Side-chain replacements in a minibinder against a DUF86 domain-containing protein

Target, a bacterial DUF86 domain-containing protein: MRPEDTVRLRHLTEAATKAIGYSTDRTRADLDSDELLRLGLTKLVEIVGEAAKQVSPEVRTSYPEVPWTAAARMRDRLIHHYFDINLDLLWQTVTTDLPQLLAALPDIDDADPDLV

Starting binder: QENEEEEEMEEELLRALKALLFIPGEEADEFLFELLDVRRNGSREESRRLLREIEAFIEAIREEKEEQ

Predicted starting complex, target first:
């Protein structure tokens, strides 16, 4: 794996991990009342989606079990209408989809990234 | 003692986050990661240090682009 791909995968993994961690012990209702949480999680999902779009074909071929297309579409589905963010989808993305994405990724964010 | 400083800190964190949302690139993303960390687990001192670093970063970008 090229250094550029490793950096991008680490960036993706970090954003997803942060989103999951920041939503820990929170509720769906907090997205309505906590603007910092709402905007922060939205941006983190955007970062994940953008990174997934930009991984090289080599990475996609090496890890075909990763849902690259679904991950890339997280960003687009979430911000379909710029000022009308689907908060139910945001919450499902962070609490369900991101954990599944991380489970499919190589352990880059772990203390043992050499499993790739 | 009043908790006005904590409310002011929250407002500053939100302001910094909003500014970071419009800055593309990995540097801005890493500041976002740190901002969310200090909001969740950080001391007041860590938060103030980060806010000053973010402010300097944003100012440097404004001056580089076309902010004259």
């Amino acid at each position: 794996m090229r250094p550029e791909d490793t950096v991008r995968l680490r960036h993706l993994t970090e954003a997803a991990t942060k989103a999951i961690g920041y939503s820990t012990d929170r509720t769906r209702a907090d997205l309505d009342s906590d603007e910092l949480l709402r905007l922060g999680l939205t941006k983190l999902v955007e970062i994940v989606g953008e990174a997934a779009k930009q991984v090289s074909p080599e990475v996609r071929t090496s890890y075909p079990e990763v849902p690259w297309t679904a991950a890339a579409r997280m960003r687009d589905r979430l911000i379909h209408h710029y000022f009308d963010i689907n908060l139910d989808l945001l919450w499902q993305t962070v609490t369900t989809d991101l954990p599944q994405l991380l489970a499919a990724l190589p352990d880059i964010d772990d203390a043992d990234p050499d499993l790739v | 003692q009043e908790n006005e400083e904590e409310e002011e800190m929250e407002e500053e964190l939100l302001r910094a986050l909003k500014a970071l949302l419009f800055i593309p690139g990995e540097e801005a993303d890493e500041f976002l990661f740190e901002l969310l960390d200090v909001r969740r687990n950080g001391s007041r001192e860590e938060s103030r240090r980060l806010l000053r670093e973010i402010e300097a970063f944003i100012e440097a970008i404004r001056e580089e682009k076309e902010e004259q």

All structures and binding effects here are computed rather than measured, and may be mistaken.

The first mutant carries L17Y, E26M and D37G. Binder Leu17 rests on target Leu39, binder Glu26 grazes target Val7 and His11, and binder Asp37 forms a salt bridge with target Lys18. Under these replacements, predicted affinity goes down sharply. No reliable complex emerges, though a crowding tyrosine or the lost charge pair could be responsible. The starting binder remains the parent sequence.

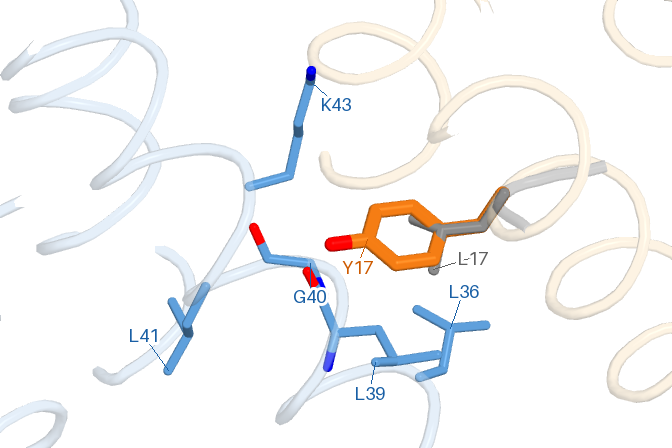
L17Y laid onto the parent's pose, with the old side chain gray, the new one orange, and target residues including Leu36, Leu39 and Lys43 blue. The close-ups each come from a single predicted structure, whose polar contacts are dashed; the text counts only contacts that most of the models share.

The next mutant combines L21V, D29T, F33Y and R39H. Binder Leu21 touches target Leu39 and Lys43, binder Asp29 hydrogen-bonds to target His11, and binder Phe33 lies among target His11, Glu14, Ala15, Lys18 and Leu44. Binder Arg39 bonds to target Tyr22 and Asp34 but sits near target Arg26. Binding is modelled, and the result is a gain over the parent sequence.

Binder Tyr33 now hydrogen-bonds to the backbone of target Ala15 and makes a backbone hydrogen bond to target Tyr22. Binder Val21 gains a backbone bond to target Lys43, binder His39 bonds to target Asp34, and binder Thr29 only brushes target Ile47. The new bonds and reduced repulsion from target Arg26 may both help, but no replacement is isolated. All four are carried forward.

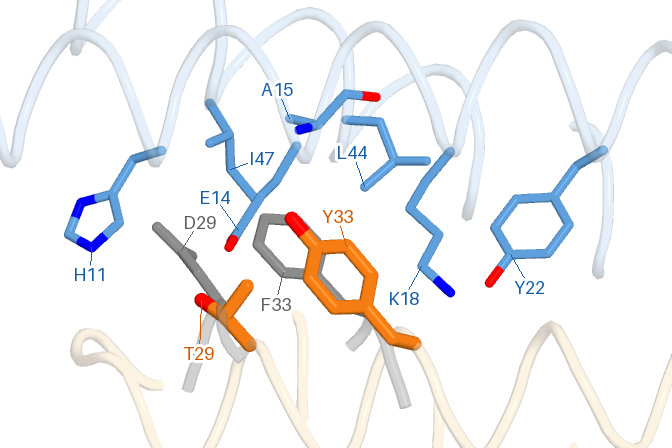
F33Y and D29T with target His11, Ala15, Lys18, Tyr22 and Ile47.

F22Q, E30Q and L50V follow. Binder Glu30 lies near the like charge of target Glu14, while binder Phe22 and Leu50 make no lasting target contact. This mutant is predicted to engage the target more strongly than the parent sequence does. Binder Gln30 just reaches target Glu14, and binder Arg40 gains a hydrogen bond to the backbone of target Thr24, although binder Glu26 loses its bond to target His11. Relief of repulsion is plausible, but the other two replacements may contribute indirectly. This mutant becomes the parent sequence.

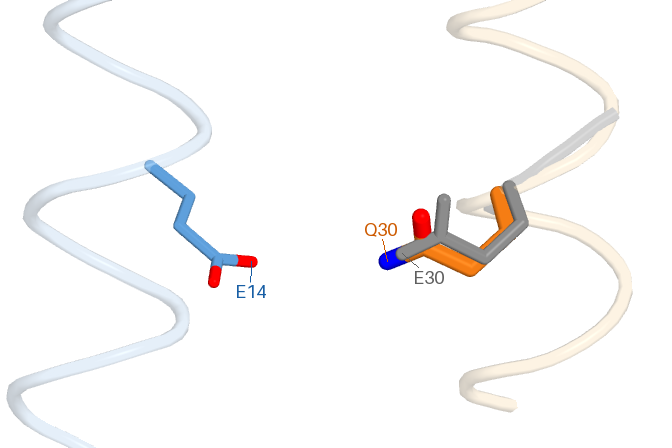
E30Q beside target Glu14.

Next come K18Y, E26A, L32N and H39M. Binder Lys18 pairs with target Glu35, and binder Glu26 grazes target His11. Binder Leu32 leans on target Lys43, and binder His39 bonds to target Asp34. With these replacements, computed affinity falls steeply, and none is kept. The binder cannot be placed reliably, perhaps because it gives up a salt bridge, a hydrogen bond and a nonpolar contact at once.

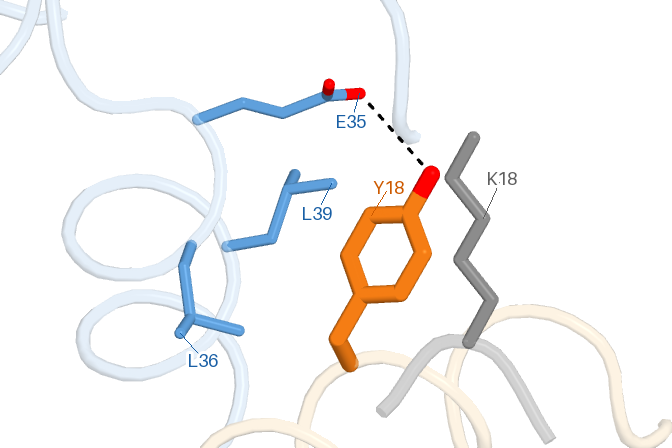
K18Y with target Glu35, Leu36 and Leu39.

L14I, L35M and L36A alter three binder leucines. The first lies against target Glu35 and Leu36, the second skims target Leu36, and the third covers target Tyr22 and Gly40. The predicted result for binding is a large loss relative to the parent sequence, which stays. There is no dependable structure to inspect. Alanine probably leaves a gap over target Gly40, which has no side chain to fill it, and isoleucine's branching may also fit poorly.

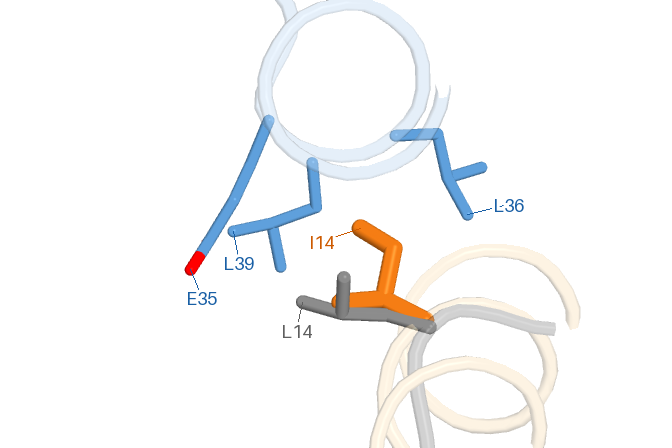
L14I laid onto the parent's pose, with target Glu35, Leu36 and Leu39.

Another mutant carries L17S, K18F and L32W. Binder Leu17 contacts target Leu36 and Leu39, binder Lys18 pairs with target Glu35, and binder Leu32 meets target Lys43. It is expected to engage the target less strongly than the parent sequence, and is dropped. Binder Trp32 spreads over target Leu39, Gly40 and Lys43, but binder Ser17 hardly reaches the target leucines, binder Phe18 cannot form the salt bridge, and binder Val21 leaves target Lys43. The broader tryptophan contact apparently fails to repay these losses along the first helix.

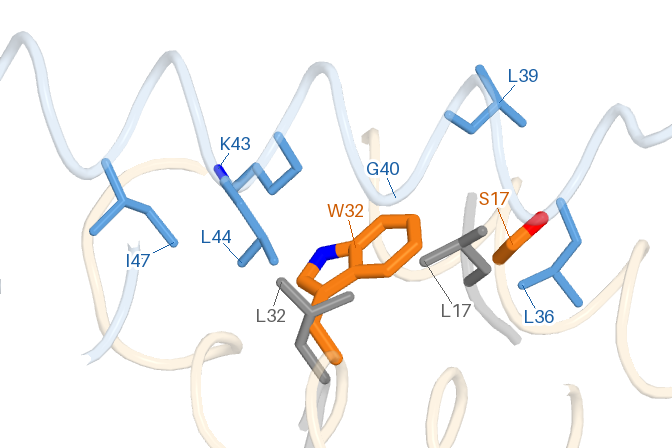
L32W and L17S with target Leu36, Leu39, Gly40 and Lys43.

L14W, K18N and D37I come next. Binder Leu14 and Lys18 both contact target Glu35, while binder Asp37 pairs with target Lys18 and hydrogen-bonds to target Tyr22. Under these replacements, modelled affinity drops greatly, so the parent sequence stands. No trustworthy pose results. Removing both salt bridges is a likely cost, and tryptophan may be too bulky for its site.

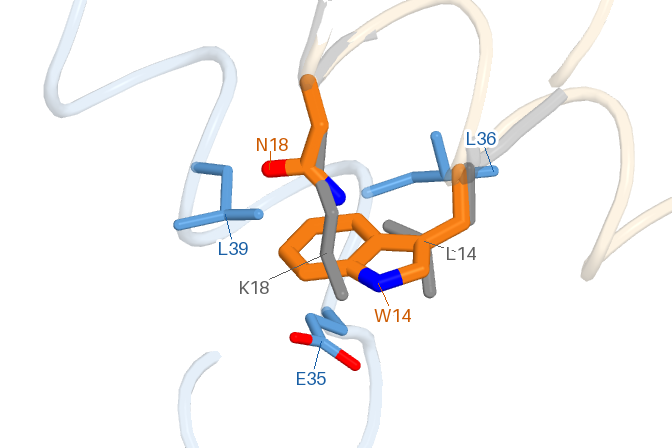
L14W and K18N laid onto the parent's pose, with target Glu35, Leu36 and Leu39.

The following mutant has L17G, Y33H and H39Y. Binder Leu17 covers target Leu36 and Leu39, and binder His39 bonds to target Asp34. Binder Tyr33 lies against target Glu14, Lys18 and Leu44 and bonds to target Ala15. Computed binding shows a large loss relative to the parent sequence, which is retained. Binder Tyr39 preserves the bond to target Asp34, but binder His33 loses target Glu14, Ala15 and Leu44, and binder Gly17 offers little contact. The shorter ring probably underfills its site, and glycine may also loosen the first helix.

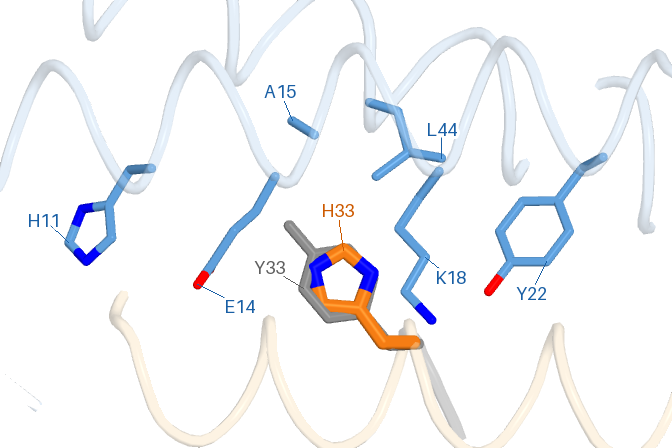
Y33H with target Glu14, Ala15, Lys18, Tyr22 and Leu44.

L17R, E26T and Y33W again replace the binder leucine on target Leu36 and Leu39 and the tyrosine bonded to target Ala15, along with the glutamate near target His11. The mutant is predicted to engage the target far less strongly than the parent sequence, and is set aside. Its placement is uncertain. Arginine would bring charge to a nonpolar patch, while tryptophan is larger than tyrosine and lacks its hydroxyl.

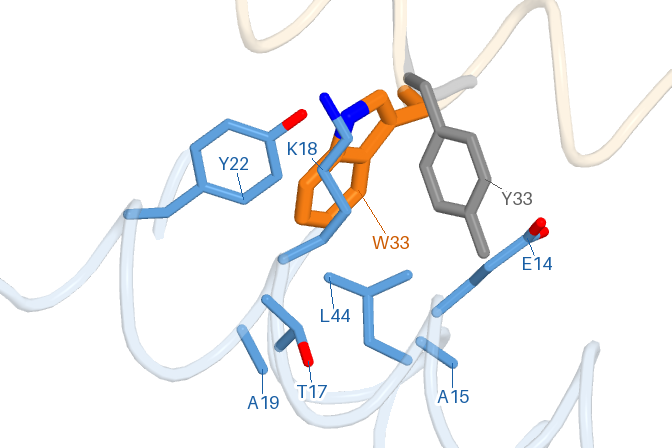
Y33W laid onto the parent's pose, with target Ala15, Lys18, Tyr22 and Leu44.

The next replacements are L36M, I54V, I58L and E63R. Binder Leu36 sits on target Tyr22 and Gly40, and the other three residues, in the binder's third helix, have no stable target contact. Predicted affinity holds about steady, and the parent sequence stays. Binder Met36 keeps both contacts and adds target Leu37, suggesting that a flexible nonpolar side chain of similar size can stand in for leucine.

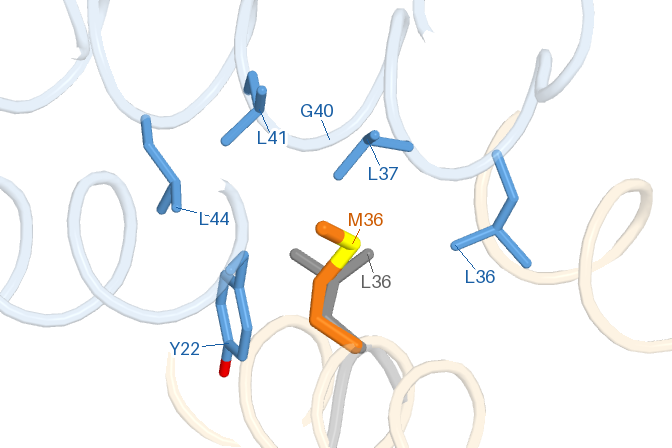
L36M with target Tyr22, Leu37 and Gly40.

K18R, E26F and L36W are tried together. Binder Lys18 pairs with target Glu35, binder Glu26 skims target His11, and binder Leu36 covers target Tyr22 and Gly40. Modelled binding comes out as a large loss relative to the parent sequence, and nothing is kept. Binder Arg18 retains the salt bridge, and binder Phe26 gains a broad patch including target His11, Ile47 and Ala51. Binder Trp36 no longer touches target Gly40, however, and binder Tyr33 and Asp37 lose contacts with target Tyr22. The bulky ring may disturb the centre of the interface more than added contact at the edge can offset.

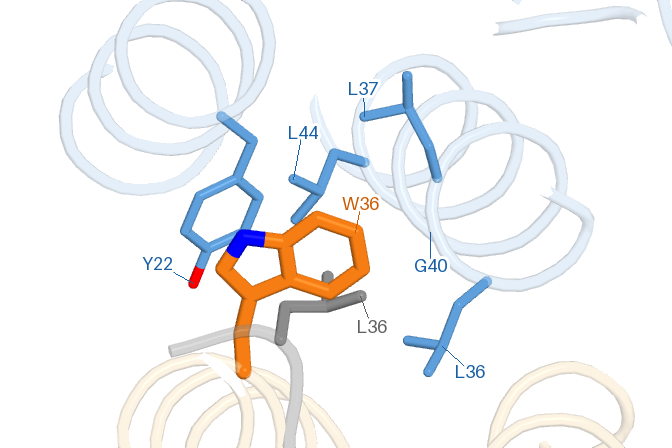
L36W with target Tyr22, Leu36, Leu37 and Gly40.

Next are L14F, V21I, Q30F and L32E. Binder Leu14 touches target Glu35 and Leu36, binder Val21 and Leu32 both meet target Lys43, and binder Gln30 brushes target Glu14. This mutant is computed to engage the target much less strongly than the parent sequence, and is discarded. Without a reliable pose the cause is unclear, though offering target Lys43 an opposite charge evidently does not rescue this combination.

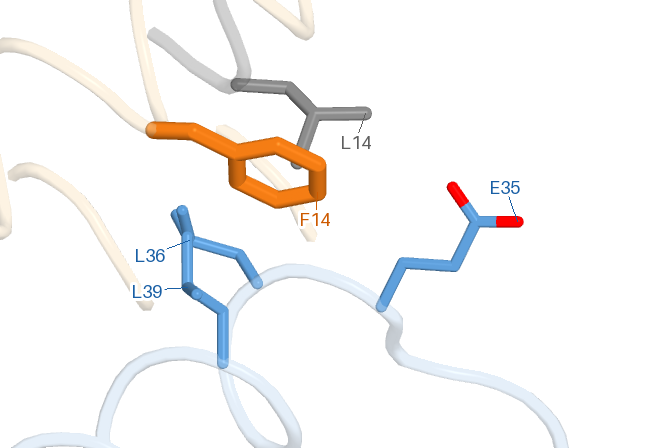
L14F with target Glu35, Leu36 and Leu39.

Among N3E, E7R, L17V and I58L, only binder Leu17 has steady target partners, Leu36 and Leu39. Under these replacements, expected affinity is about unchanged, and the parent sequence is kept. Binder Val17 still touches both leucines, so a smaller aliphatic side chain seems sufficient. Binder Tyr33 loses its bond to target Ala15, which suggests that this bond alone is not decisive.

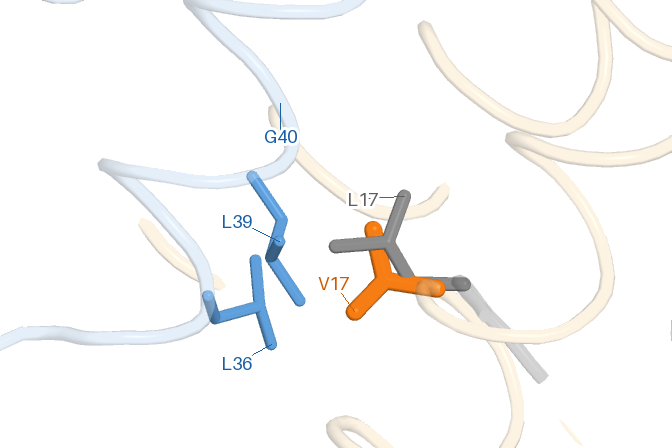
L17V with target Leu36, Leu39 and Gly40.

Another mutant combines L17D, E26D, L32Y and Y33M. Binder Leu17 lies on target Leu36 and Leu39, binder Glu26 near target His11, binder Leu32 on target Lys43, and binder Tyr33 against target Lys18 and Leu44. The binding prediction is a large loss relative to the parent sequence, which stands. No convincing complex forms in the model. A carboxylate facing leucines and the missing aromatic ring are both plausible causes.

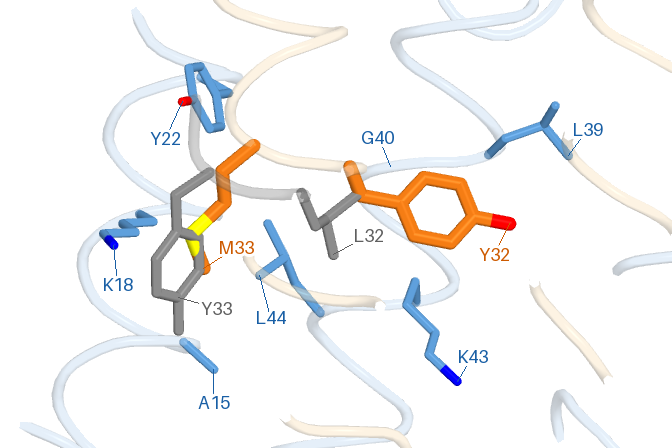
Y33M and L32Y with target Ala15, Lys18, Tyr22, Lys43 and Leu44.

L17I, V21T, Q30A and Y33D follow. Binder Leu17 meets target Leu36 and Leu39, binder Val21 target Lys43, and binder Gln30, lightly, target Glu14. Binder Tyr33 spans target Glu14, Ala15, Lys18 and Leu44. The mutant is predicted to engage the target far more weakly than the parent sequence, and is not adopted. Binder Ile17 and Thr21 preserve their contacts, while binder Ala30 makes none. Binder Asp33 gives up target Leu44 and bonds to target Lys18 and Tyr22, both of which binder Asp37 loses. The new aspartate seems merely to take its neighbour's partners, at the price of the ring's packing.

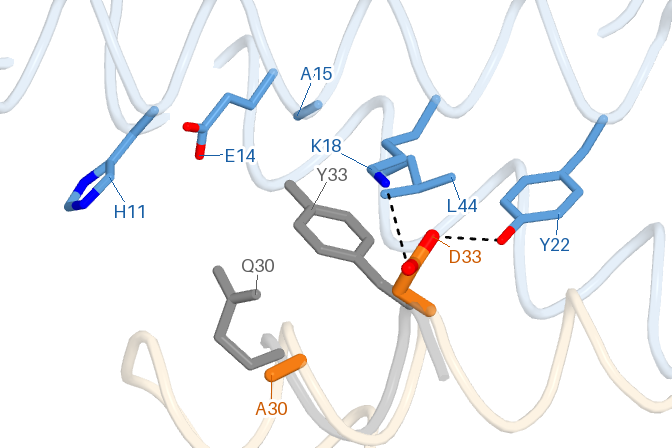
Y33D and Q30A with target Glu14, Lys18, Tyr22 and Leu44.

Y33D is also tried with L14A and E26N. Binder Tyr33 sits against target Lys18 and Leu44, binder Leu14 against target Glu35 and Leu36, and binder Glu26 near target His11. Under these replacements, predicted affinity goes down sharply, and the parent sequence stays. Binder Asn26 gains a hydrogen bond to target His11, but binder Ala14 scarcely reaches its partners. Binder Asp33 again displaces binder Asp37 from target Lys18 and Tyr22, supporting the idea that the two acids compete.

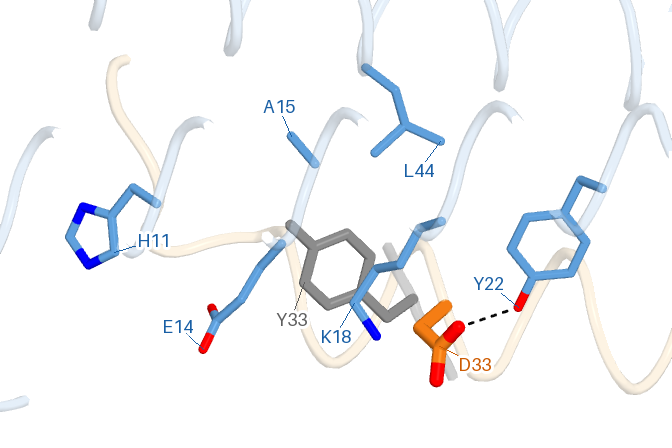
Y33D with target His11, Ala15, Lys18, Tyr22 and Leu44.

The best design overall carries L21V, F22Q, D29T, E30Q, F33Y, R39H and L50V, and is predicted to bind far better than the starting binder.

Final sequence: QENEEEEEMEEELLRALKALVQIPGEEATQFLYELLDVHRNGSREESRRVLREIEAFIEAIREEKEEQ

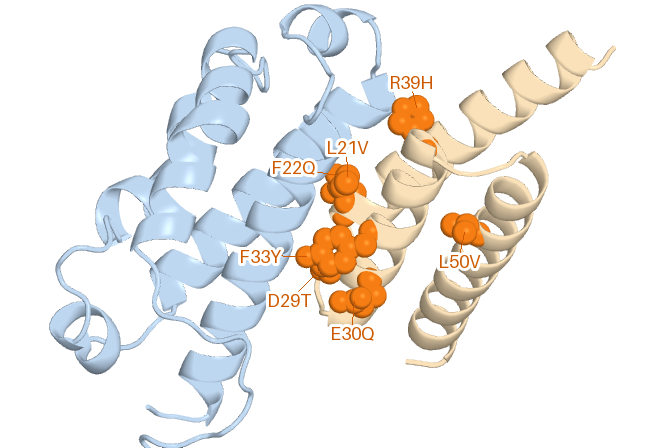
The final complex, with the target pale blue, the binder pale orange, and side chains that differ from the start as orange spheres.

Because every mutant has several replacements, the preferences at single positions are inferences. On the binder's first helix, the predictions favor aliphatic side chains over target Leu36 and Leu39: leucine at positions 13 and 14, and leucine or valine at 17. They also favor a positive charge at binder position 18 for target Glu35, and binder Val21 beside target Lys43.

On the binder's second helix, they favor leucine at 32 against target Lys43, tyrosine at 33 reaching target Ala15 and Leu44, and leucine or methionine at 36 over target Tyr22 and Gly40. Polar contacts border this core, with binder Asp37 on target Lys18 and Tyr22, binder His39 on target Asp34, and binder Arg40 on the backbone of target Gly21 and Thr24. The binder's third helix tolerates the replacements tried there.

The predictions disfavor like charges near target Glu14 and Arg26, loss of the two salt bridges, and a competing acid at binder position 33. They also argue against very small or aromatic side chains at binder positions 14, 17 and 36, and against charged ones at 17.